Student: The target is the bacterial protein GlcG. Which site does the binder address?

Target sequence: MKRLLTAGLLAILSTTFSMAQITNKEILSDEVCDRLCAAAREKSKELGIDISFAVADRHGLPRVYRRYGDALVLSITLVPGKAYTAAVTQCKTKEVAAAAAEGAPLMGIQTNDPRITLVAGGYPLFADGKIVGAIGVGGGTEAQDCEIAEYVVKIFEELMK

Starting minibinder: GEALEALVDELAEQMAPFFSSKAQRKAFRKFLKRQLEELEENPPSDDENDKAARLFMIRVEVFLRRHGVISPEARELVREFYEKLKRARQ

Computed backbone of the complex, before any changes:
């Protein structure tokens, strides 16, 4: 009887404490951003390529940009845009590109916001179903950029457990 | 608010026939509700209201495409909702 009541109270308190600590700023803390950078680097090393990597907050404002090694120069400008786009659309940039290309009423959004980048490699970050930020990966093939980004998202999701 | 929630309910009801399962319809309604919560927590400035509406519609269209909902009728309902959403955000 008391064990069930105690466990229930601990579960309630733990959930309340977790919710109080999971704010938009605290979710994408500097420490979390560092962990995401490490994950991106780990995966890119496994694939044998150099990348550029970015983290943006939920508003698309930059938190991190890192060019590793001799990552392709084009990725310097594309990667922040991938993170920005994934943050503000809350979608993978590949999916946004597909929707925009098919004559959706949203064609031309790039002219309204030049930071919108319709190139694969941008991935949103969610915690409890809410957008908290996004990442951008560039420097490899589309498949490699997406593989790295998916690994980083997986690490992020593990950090949010 | 209440006006936006009514619009979400309207869109969810109108779109229900285009989804192949009850689970997809529930997921869509939950998705829309979540999107409204984000807009309320993070309202755009007045001069960015049109942009915010366009971004919201991108998210809806990506969701629909992910679930195979690409019919002209479904897209027309989304377009009508876009115009209503713009006015409700004024």
């Amino acid at each position: 009887m008391k064990r069930l009541l105690t466990a229930g109270l601990l579960a309630i308190l733990s959930t309340t404490f977790s919710m109080a600590q999971i704010t938009n700023k605290e979710i994408l803390s500097d420490e979390v951003c560092d962990r995401l950078c490490a994950a991106a680097r780990e995966k890119s090393k496994e694939l044998g390529i150099d990348i550029s990597f970015a983290v943006a907050d939920r508003h698309g404002l930059p938190r991190v940009y890192r060019r590793y090694g001799d990552a392709l120069v084009l990725s310097i400008t594309l990667v922040p845009g991938k993170a920005y786009t994934a943050a503000v659309t809350q979608c993978k940039t590949k999916e946004v590109a597909a929707a925009a290309a098919e004559g959706a009423p949203l064609m031309g959004i790039q002219t309204n916001d030049p930071r919108i980048t319709l190139v694969a490699g941008g991935y949103p970050l969610f915690a409890d179903g809410k957008i908290v930020g996004a990442i951008g990966v560039g420097g490899g093939t589309e498949a490699q950029d997406c593989e790295i980004a998916e690994y980083v998202v997986k690490i992020f999701e593990e950090l949010m457990k | 608010g209440e006006a936006l929630e009514a619009l979400v309910d309207e869109l969810a009801e109108q779109m229900a026939p285009f989804f192949s399962s009850k689970a997809q319809r529930k997921a869509f309604r939950k998705f829309l509700k979540r999107q409204l919560e984000e807009l309320e927590e993070n309202p755009p400035s007045d001069d960015e209201n049109d942009k915010a509406a366009r971004l919201f519609m991108i998210r809806v269209e990506v969701f629909l495409r992910r679930h195979g909902v690409i019919s002209p009728e479904a897209r027309e309902l989304v377009r009508e909702f876009y115009e209503k959403l713009k006015r409700a955000r004024q």

Tutor: A patch of helices and loops, where the target's hydrophobic Val88, Val96, Leu106 and Ile109 lie among polar residues such as Gln90, Glu95 and Asp113. The binder meets it mainly with helix 3. Every structure and outcome here is computed, and none is measured. Each step is compared with the baseline, the best design so far.

Student: Give a verdict on Arg54→Asn + Arg65→Glu: tighter, looser, or the same binding?

Tutor: Looser, by prediction. On binder helix 3, Arg54 grazes the target's Asn112 and Arg65 rests against its Ala98. The variant has no reliable placement, so neither replacement can be singled out.

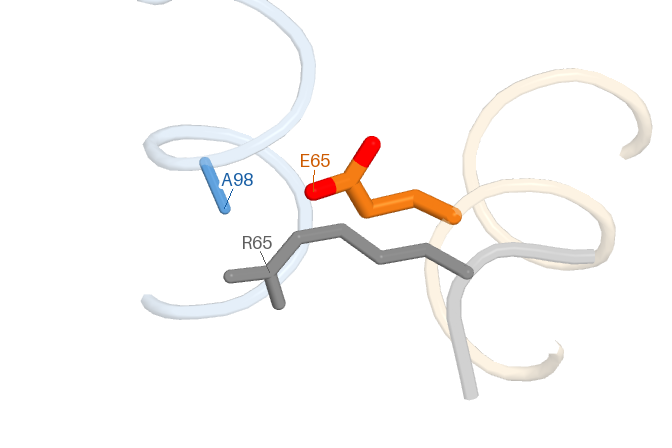
Arg65→Glu beside target Ala98, with the old side chain gray, the new one orange and target residues blue. These views use one predicted model apiece and draw its polar contacts as dashes; the text counts only contacts that most of the models share.

Student: Does Arg34→Val + Arg66→Met compromise recognition of the target?

Tutor: Yes, predicted recognition suffers badly. Arg34, on helix 2, hydrogen-bonds to the target's Asp128 backbone, and Arg66, on helix 3, forms a salt bridge with its Glu95. Nonpolar side chains can do neither, a plausible cause, though the variant's pose is uncertain.

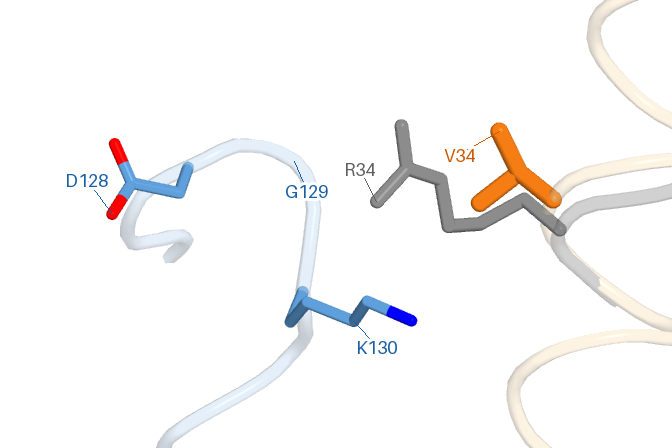
Arg34→Val with target Asp128, Gly129 and Lys130.

Student: Say whether Arg59→Glu raises binding.

Tutor: It doesn't; it sharply lowers predicted binding. From helix 3, Arg59 hydrogen-bonds to the backbone of target Val88 and Thr89 and lies against Gln90. Glutamate cannot donate such bonds, which may be why no dependable pose emerges.

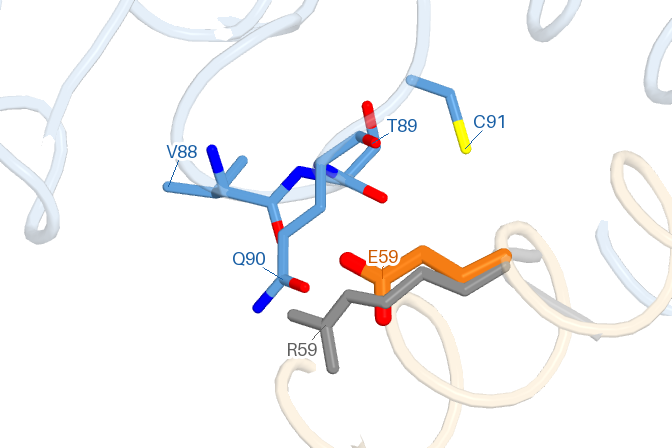
Arg59→Glu, laid onto the earlier pose, with target Val88, Thr89, Gln90 and Cys91.

Student: Asn42→Trp + Glu61→Val: keep or toss, binding-wise?

Tutor: Keep; modelled binding improves greatly, and this becomes the baseline. In a binder loop, Trp42 packs against the target's His59, where asparagine made a hydrogen bond. On helix 3, Glu61 only skims target Ala104 and Pro105, whereas Val61 settles against Pro105 and Leu106, a nonpolar surface that probably suits it better. Elsewhere, binder Met57 reaches Pro105 and binder Arg75 pairs with target Glu102, though binder Lys51 loses its salt bridge to Asp113. The credit cannot be divided between the replacements.

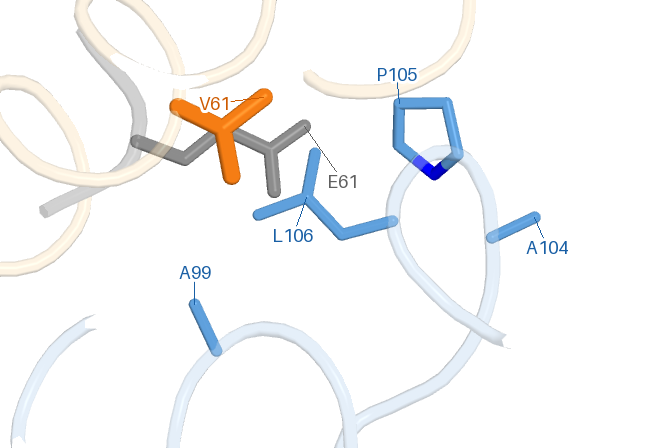
Glu61→Val with target Ala99, Ala104, Pro105 and Leu106.

Student: In your opinion, does Gln35→Ser + Arg66→His push affinity up or down?

Tutor: Far down, as computed. On helix 2, Gln35 hydrogen-bonds to target Gln90, while serine makes no lasting contact. His66 hardly reaches target Glu95, arginine's salt-bridge partner. Both new side chains may be too short.

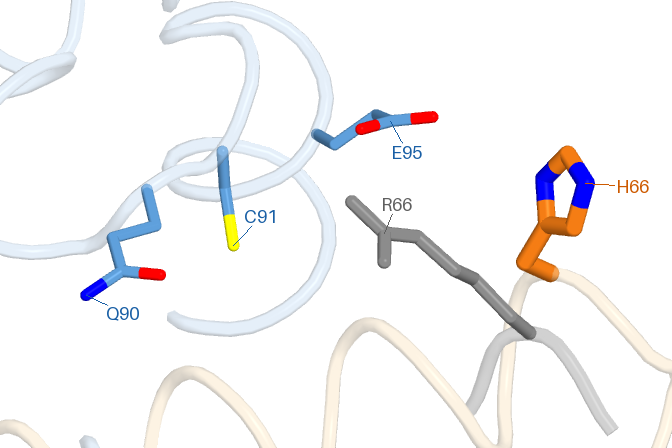
Arg66→His with target Gln90, Cys91 and Glu95.

Student: Your verdict on Arg54→Trp: tighter, looser, or the same?

Tutor: Tighter, in the prediction, so Trp54 joins the baseline. Arginine lies against target Asn112, while tryptophan also covers Ile109 and Asp113, and binder Lys51 regains its salt bridge to Asp113. The broad ring seems to suit this partly hydrophobic surface.

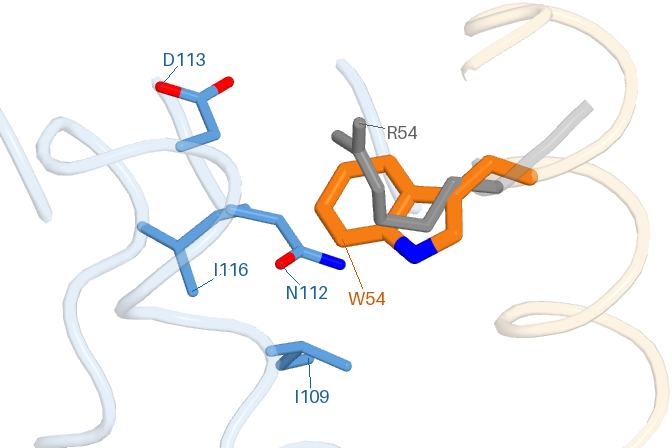
Arg54→Trp with target Ile109, Asn112, Asp113 and Ile116.

Student: Does Leu55→Val + Arg79→Leu compromise recognition?

Tutor: Yes, severely, in the model. Position 55 on helix 3 still touches target Val88, and position 79 on helix 4 still touches target Pro105. Binder Gln35 loses its bond to Gln90, but the contacts don't explain so large a drop.

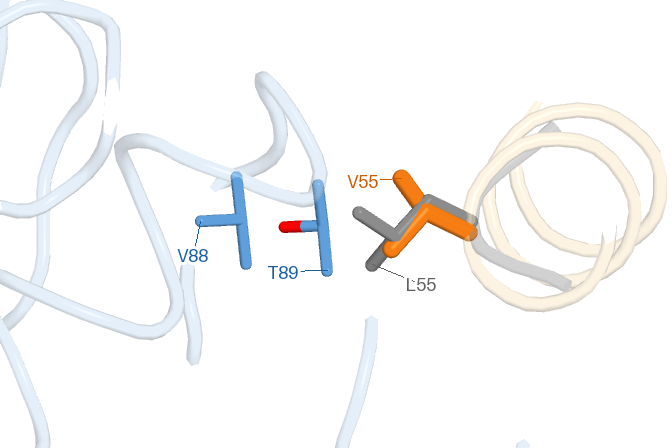
Leu55→Val with target Val88 and Thr89.

Student: Say whether Trp54→Phe + Arg75→Lys raises binding.

Tutor: It doesn't; expected binding falls. Phe54 keeps target Ile109 and Asn112, trading Asp113 for Ile116. On helix 4, Lys75 stays against target Pro105 but lacks arginine's salt bridge to Glu102 and hydrogen bond to the Ala99 backbone. Positive charge alone apparently doesn't preserve those links, though either replacement could cause the loss.

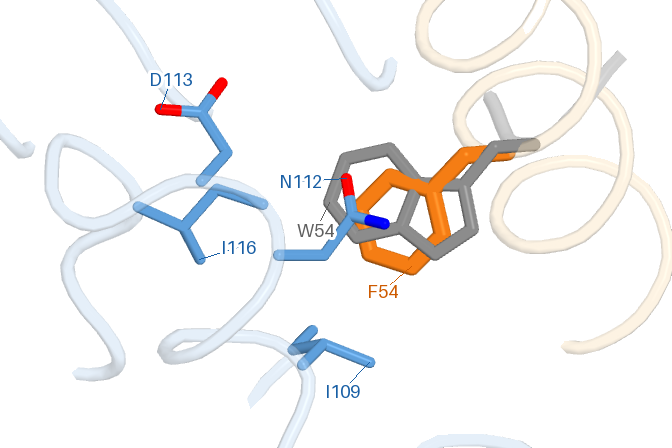
Trp54→Phe with target Ile109, Asn112, Asp113 and Ile116.

Student: Arg59→Ala + Arg65→Ile: keep or toss?

Tutor: Toss; predicted binding worsens greatly. In the baseline, Arg59 bonds to the target's Val88 backbone, and Arg65 lies along its Ala98 and Ala99 and pairs with Glu102. Neither newcomer can make those polar links, and the variant cannot be placed with confidence.

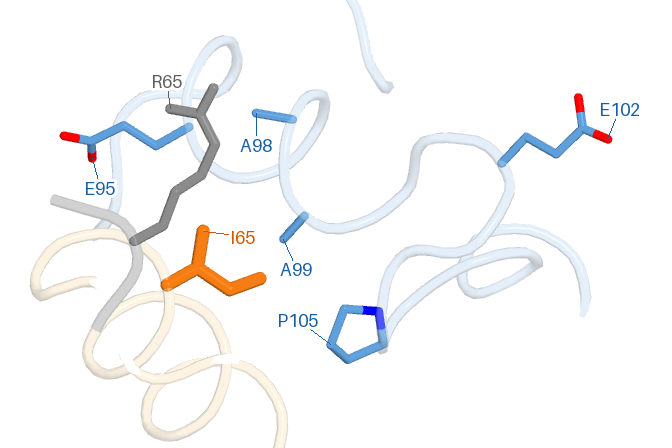
Arg65→Ile with target Glu95, Ala98, Ala99, Glu102 and Pro105.

Student: Which way do you think Glu38→Tyr + Arg79→Phe pushes affinity?

Tutor: Steeply down, by prediction. On helix 2, Glu38 hydrogen-bonds to target Gln90; tyrosine instead bonds to the target's Arg58 backbone and touches its Ile131. Phe79 stays on target Pro105. Losing the Gln90 bond or Arg79's charge may outweigh the new contacts.

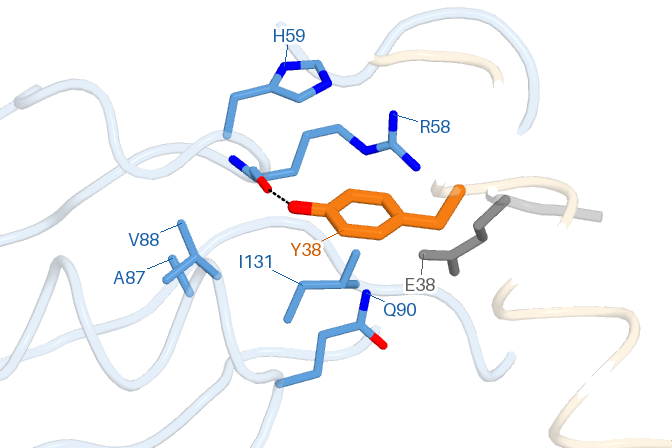
Glu38→Tyr with target Arg58, His59, Gln90 and Ile131.

Student: Give a verdict on Gln35→Leu + Arg65→Tyr: tighter, looser, or the same?

Tutor: Much looser, as modelled. Leu35 cannot hydrogen-bond to target Gln90, and binder Glu38 lets go of it too. Tyr65 touches target Ala98 and Pro105 but forfeits the Glu102 salt bridge. Packing seems a poor substitute for these polar links.

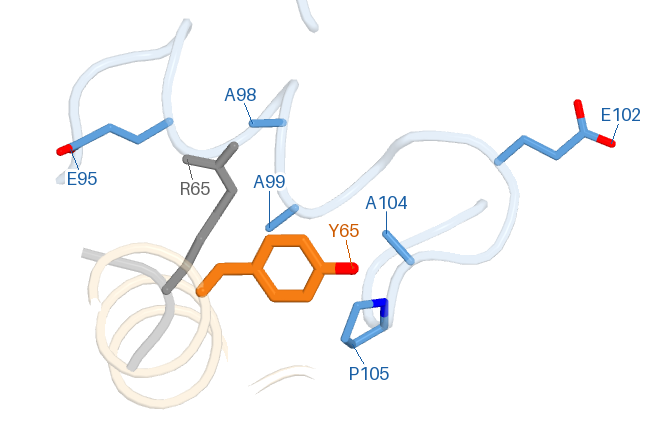
Arg65→Tyr with target Ala98, Ala99, Glu102 and Pro105.

Student: Does Lys51→Tyr + Val61→Met compromise recognition?

Tutor: Yes, computed recognition is far poorer. On helix 3, Lys51 hydrogen-bonds to target Tyr84 and pairs with Asp113; tyrosine hydrogen-bonds to both but has no charge. Met61 touches target Pro105 and Leu106 as valine does. The lost salt bridge or the added bulk could be responsible.

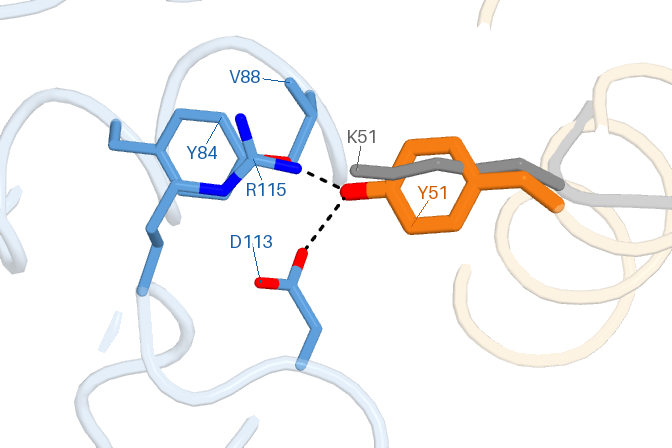
Lys51→Tyr with target Tyr84, Val88, Asp113 and Arg115.

Student: Say whether Tyr82→Arg raises binding.

Tutor: It doesn't; it lowers predicted binding. Neither side chain at this helix 4 position touches the target consistently, so the contacts offer no explanation.

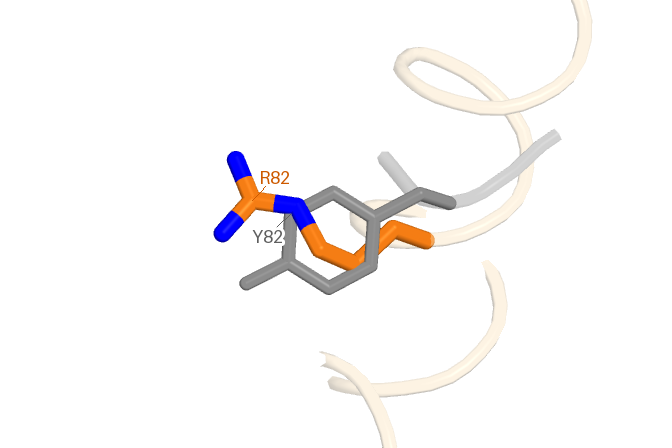
Tyr82→Arg, with no target residue near enough to draw.

Student: Lys51→Glu: keep or toss?

Tutor: Toss; modelled binding is much worse. The hydrogen bond to target Tyr84 disappears, and the salt bridge with Asp113 becomes a meeting of negative charges. Repulsion probably contributes, even though the target's positive Arg115 lies nearby.

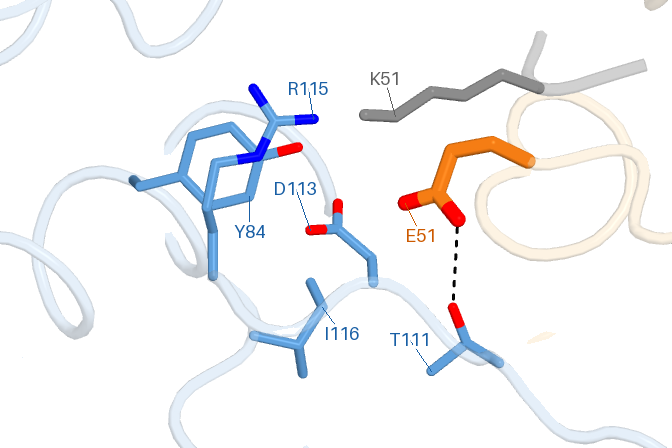
Lys51→Glu with target Tyr84, Asp113 and Arg115.

Student: In your view, does Arg75→Asp push affinity up or down?

Tutor: Down, as computed. Aspartate still touches target Pro105 but loses the Ala99 backbone bond and Glu102 salt bridge, and binder Arg65 loses some packing too. A short, acidic side chain seems ill suited near Glu102.

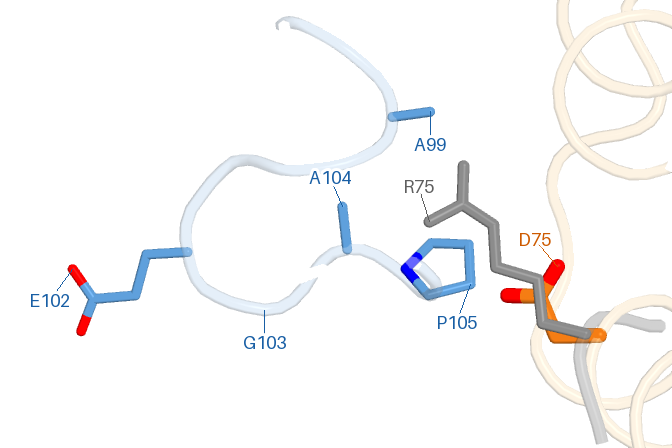
Arg75→Asp with target Ala99, Glu102 and Pro105.

Student: Your verdict on Arg34→Ser + Arg59→Met?

Tutor: Much looser binding is predicted. In this baseline Arg34 only brushes target Asp128 and Gly129, and serine holds no contact. Met59 keeps the packing against target Thr89 and Gln90 but loses the Val88 backbone bond. That bond may matter, since every variant at position 59 fares badly, though Ser34 could share the blame.

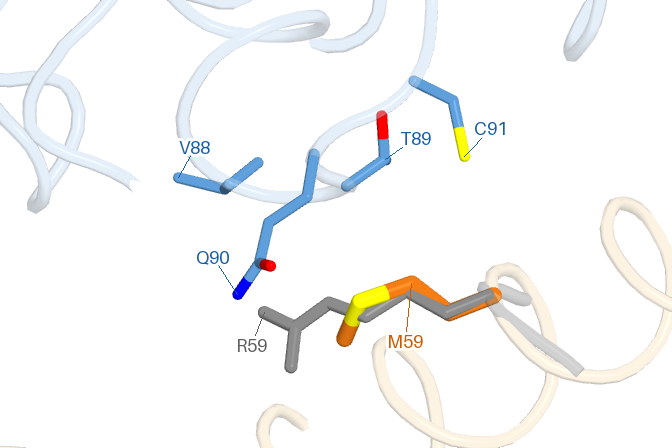
Arg59→Met with target Val88, Thr89, Gln90 and Cys91.

Student: Does Glu38→Asp compromise recognition?

Tutor: No, predicted recognition is about the same, and the baseline stays. The shorter aspartate gives up the hydrogen bond to target Gln90, merely grazing it and Arg58. That bond therefore looks dispensable, and its loss alone is unlikely to explain the step with Tyr38.

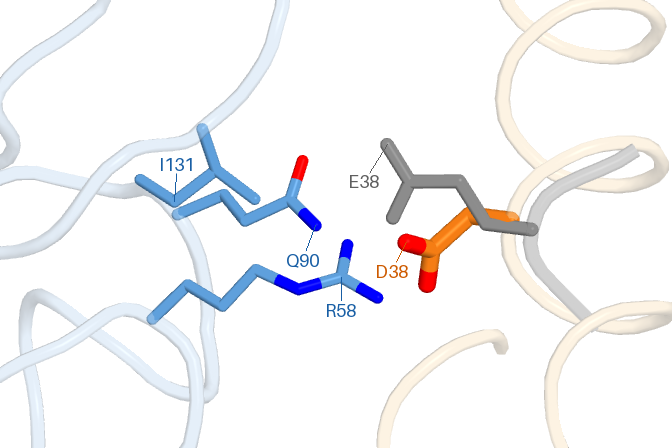
Glu38→Asp with target Arg58, Gln90 and Ile131.

Student: Which design is best overall?

Tutor: The one carrying Asn42→Trp + Arg54→Trp + Glu61→Val. It is predicted to bind far better than the start, with a confidently modelled interface.

Final sequence: GEALEALVDELAEQMAPFFSSKAQRKAFRKFLKRQLEELEEWPPSDDENDKAAWLFMIRVVVFLRRHGVISPEARELVREFYEKLKRARQ

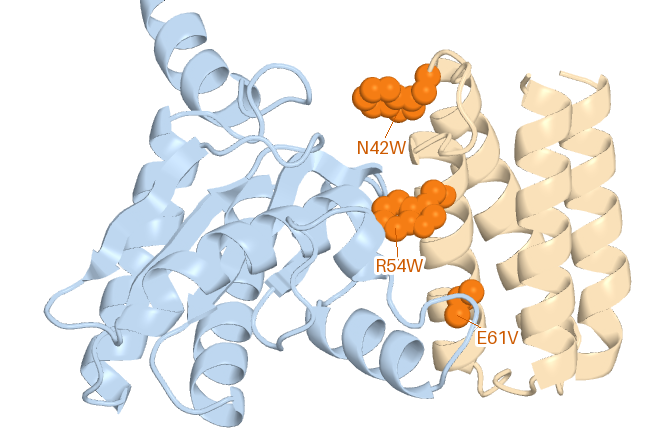
The final complex, with the target pale blue, the binder pale orange and the side chains that differ from the start as orange spheres.

Student: So what does this target want from a binder?

Tutor: The predictions favor a hydrophobic face on helix 3: Trp54 over target Ile109 and Asn112, Leu55 on Val88, Ile58 on Leu106, Val61 on Pro105 and Val62 on Val96. Loop residue Trp42 adds packing against target His59. Of the kept replacements, only Trp54 shows its benefit alone.

Around that face, they favor long, positive side chains: Lys51 for target Asp113 and Tyr84, Arg59 for the Val88 backbone, Arg66 for Glu95, and Arg65 and Arg75 for Glu102. Binder Gln35 supplies a hydrogen bond to target Gln90. The evidence for positions 35, 65 and 66 comes only from paired replacements.

They disfavor acidic residues at binder positions 51, 59 and 75, and arginine at 82, while position 38 tolerates a shorter acid. Above all, they argue against giving up the binder's salt bridges or Arg59's backbone bond for packing alone.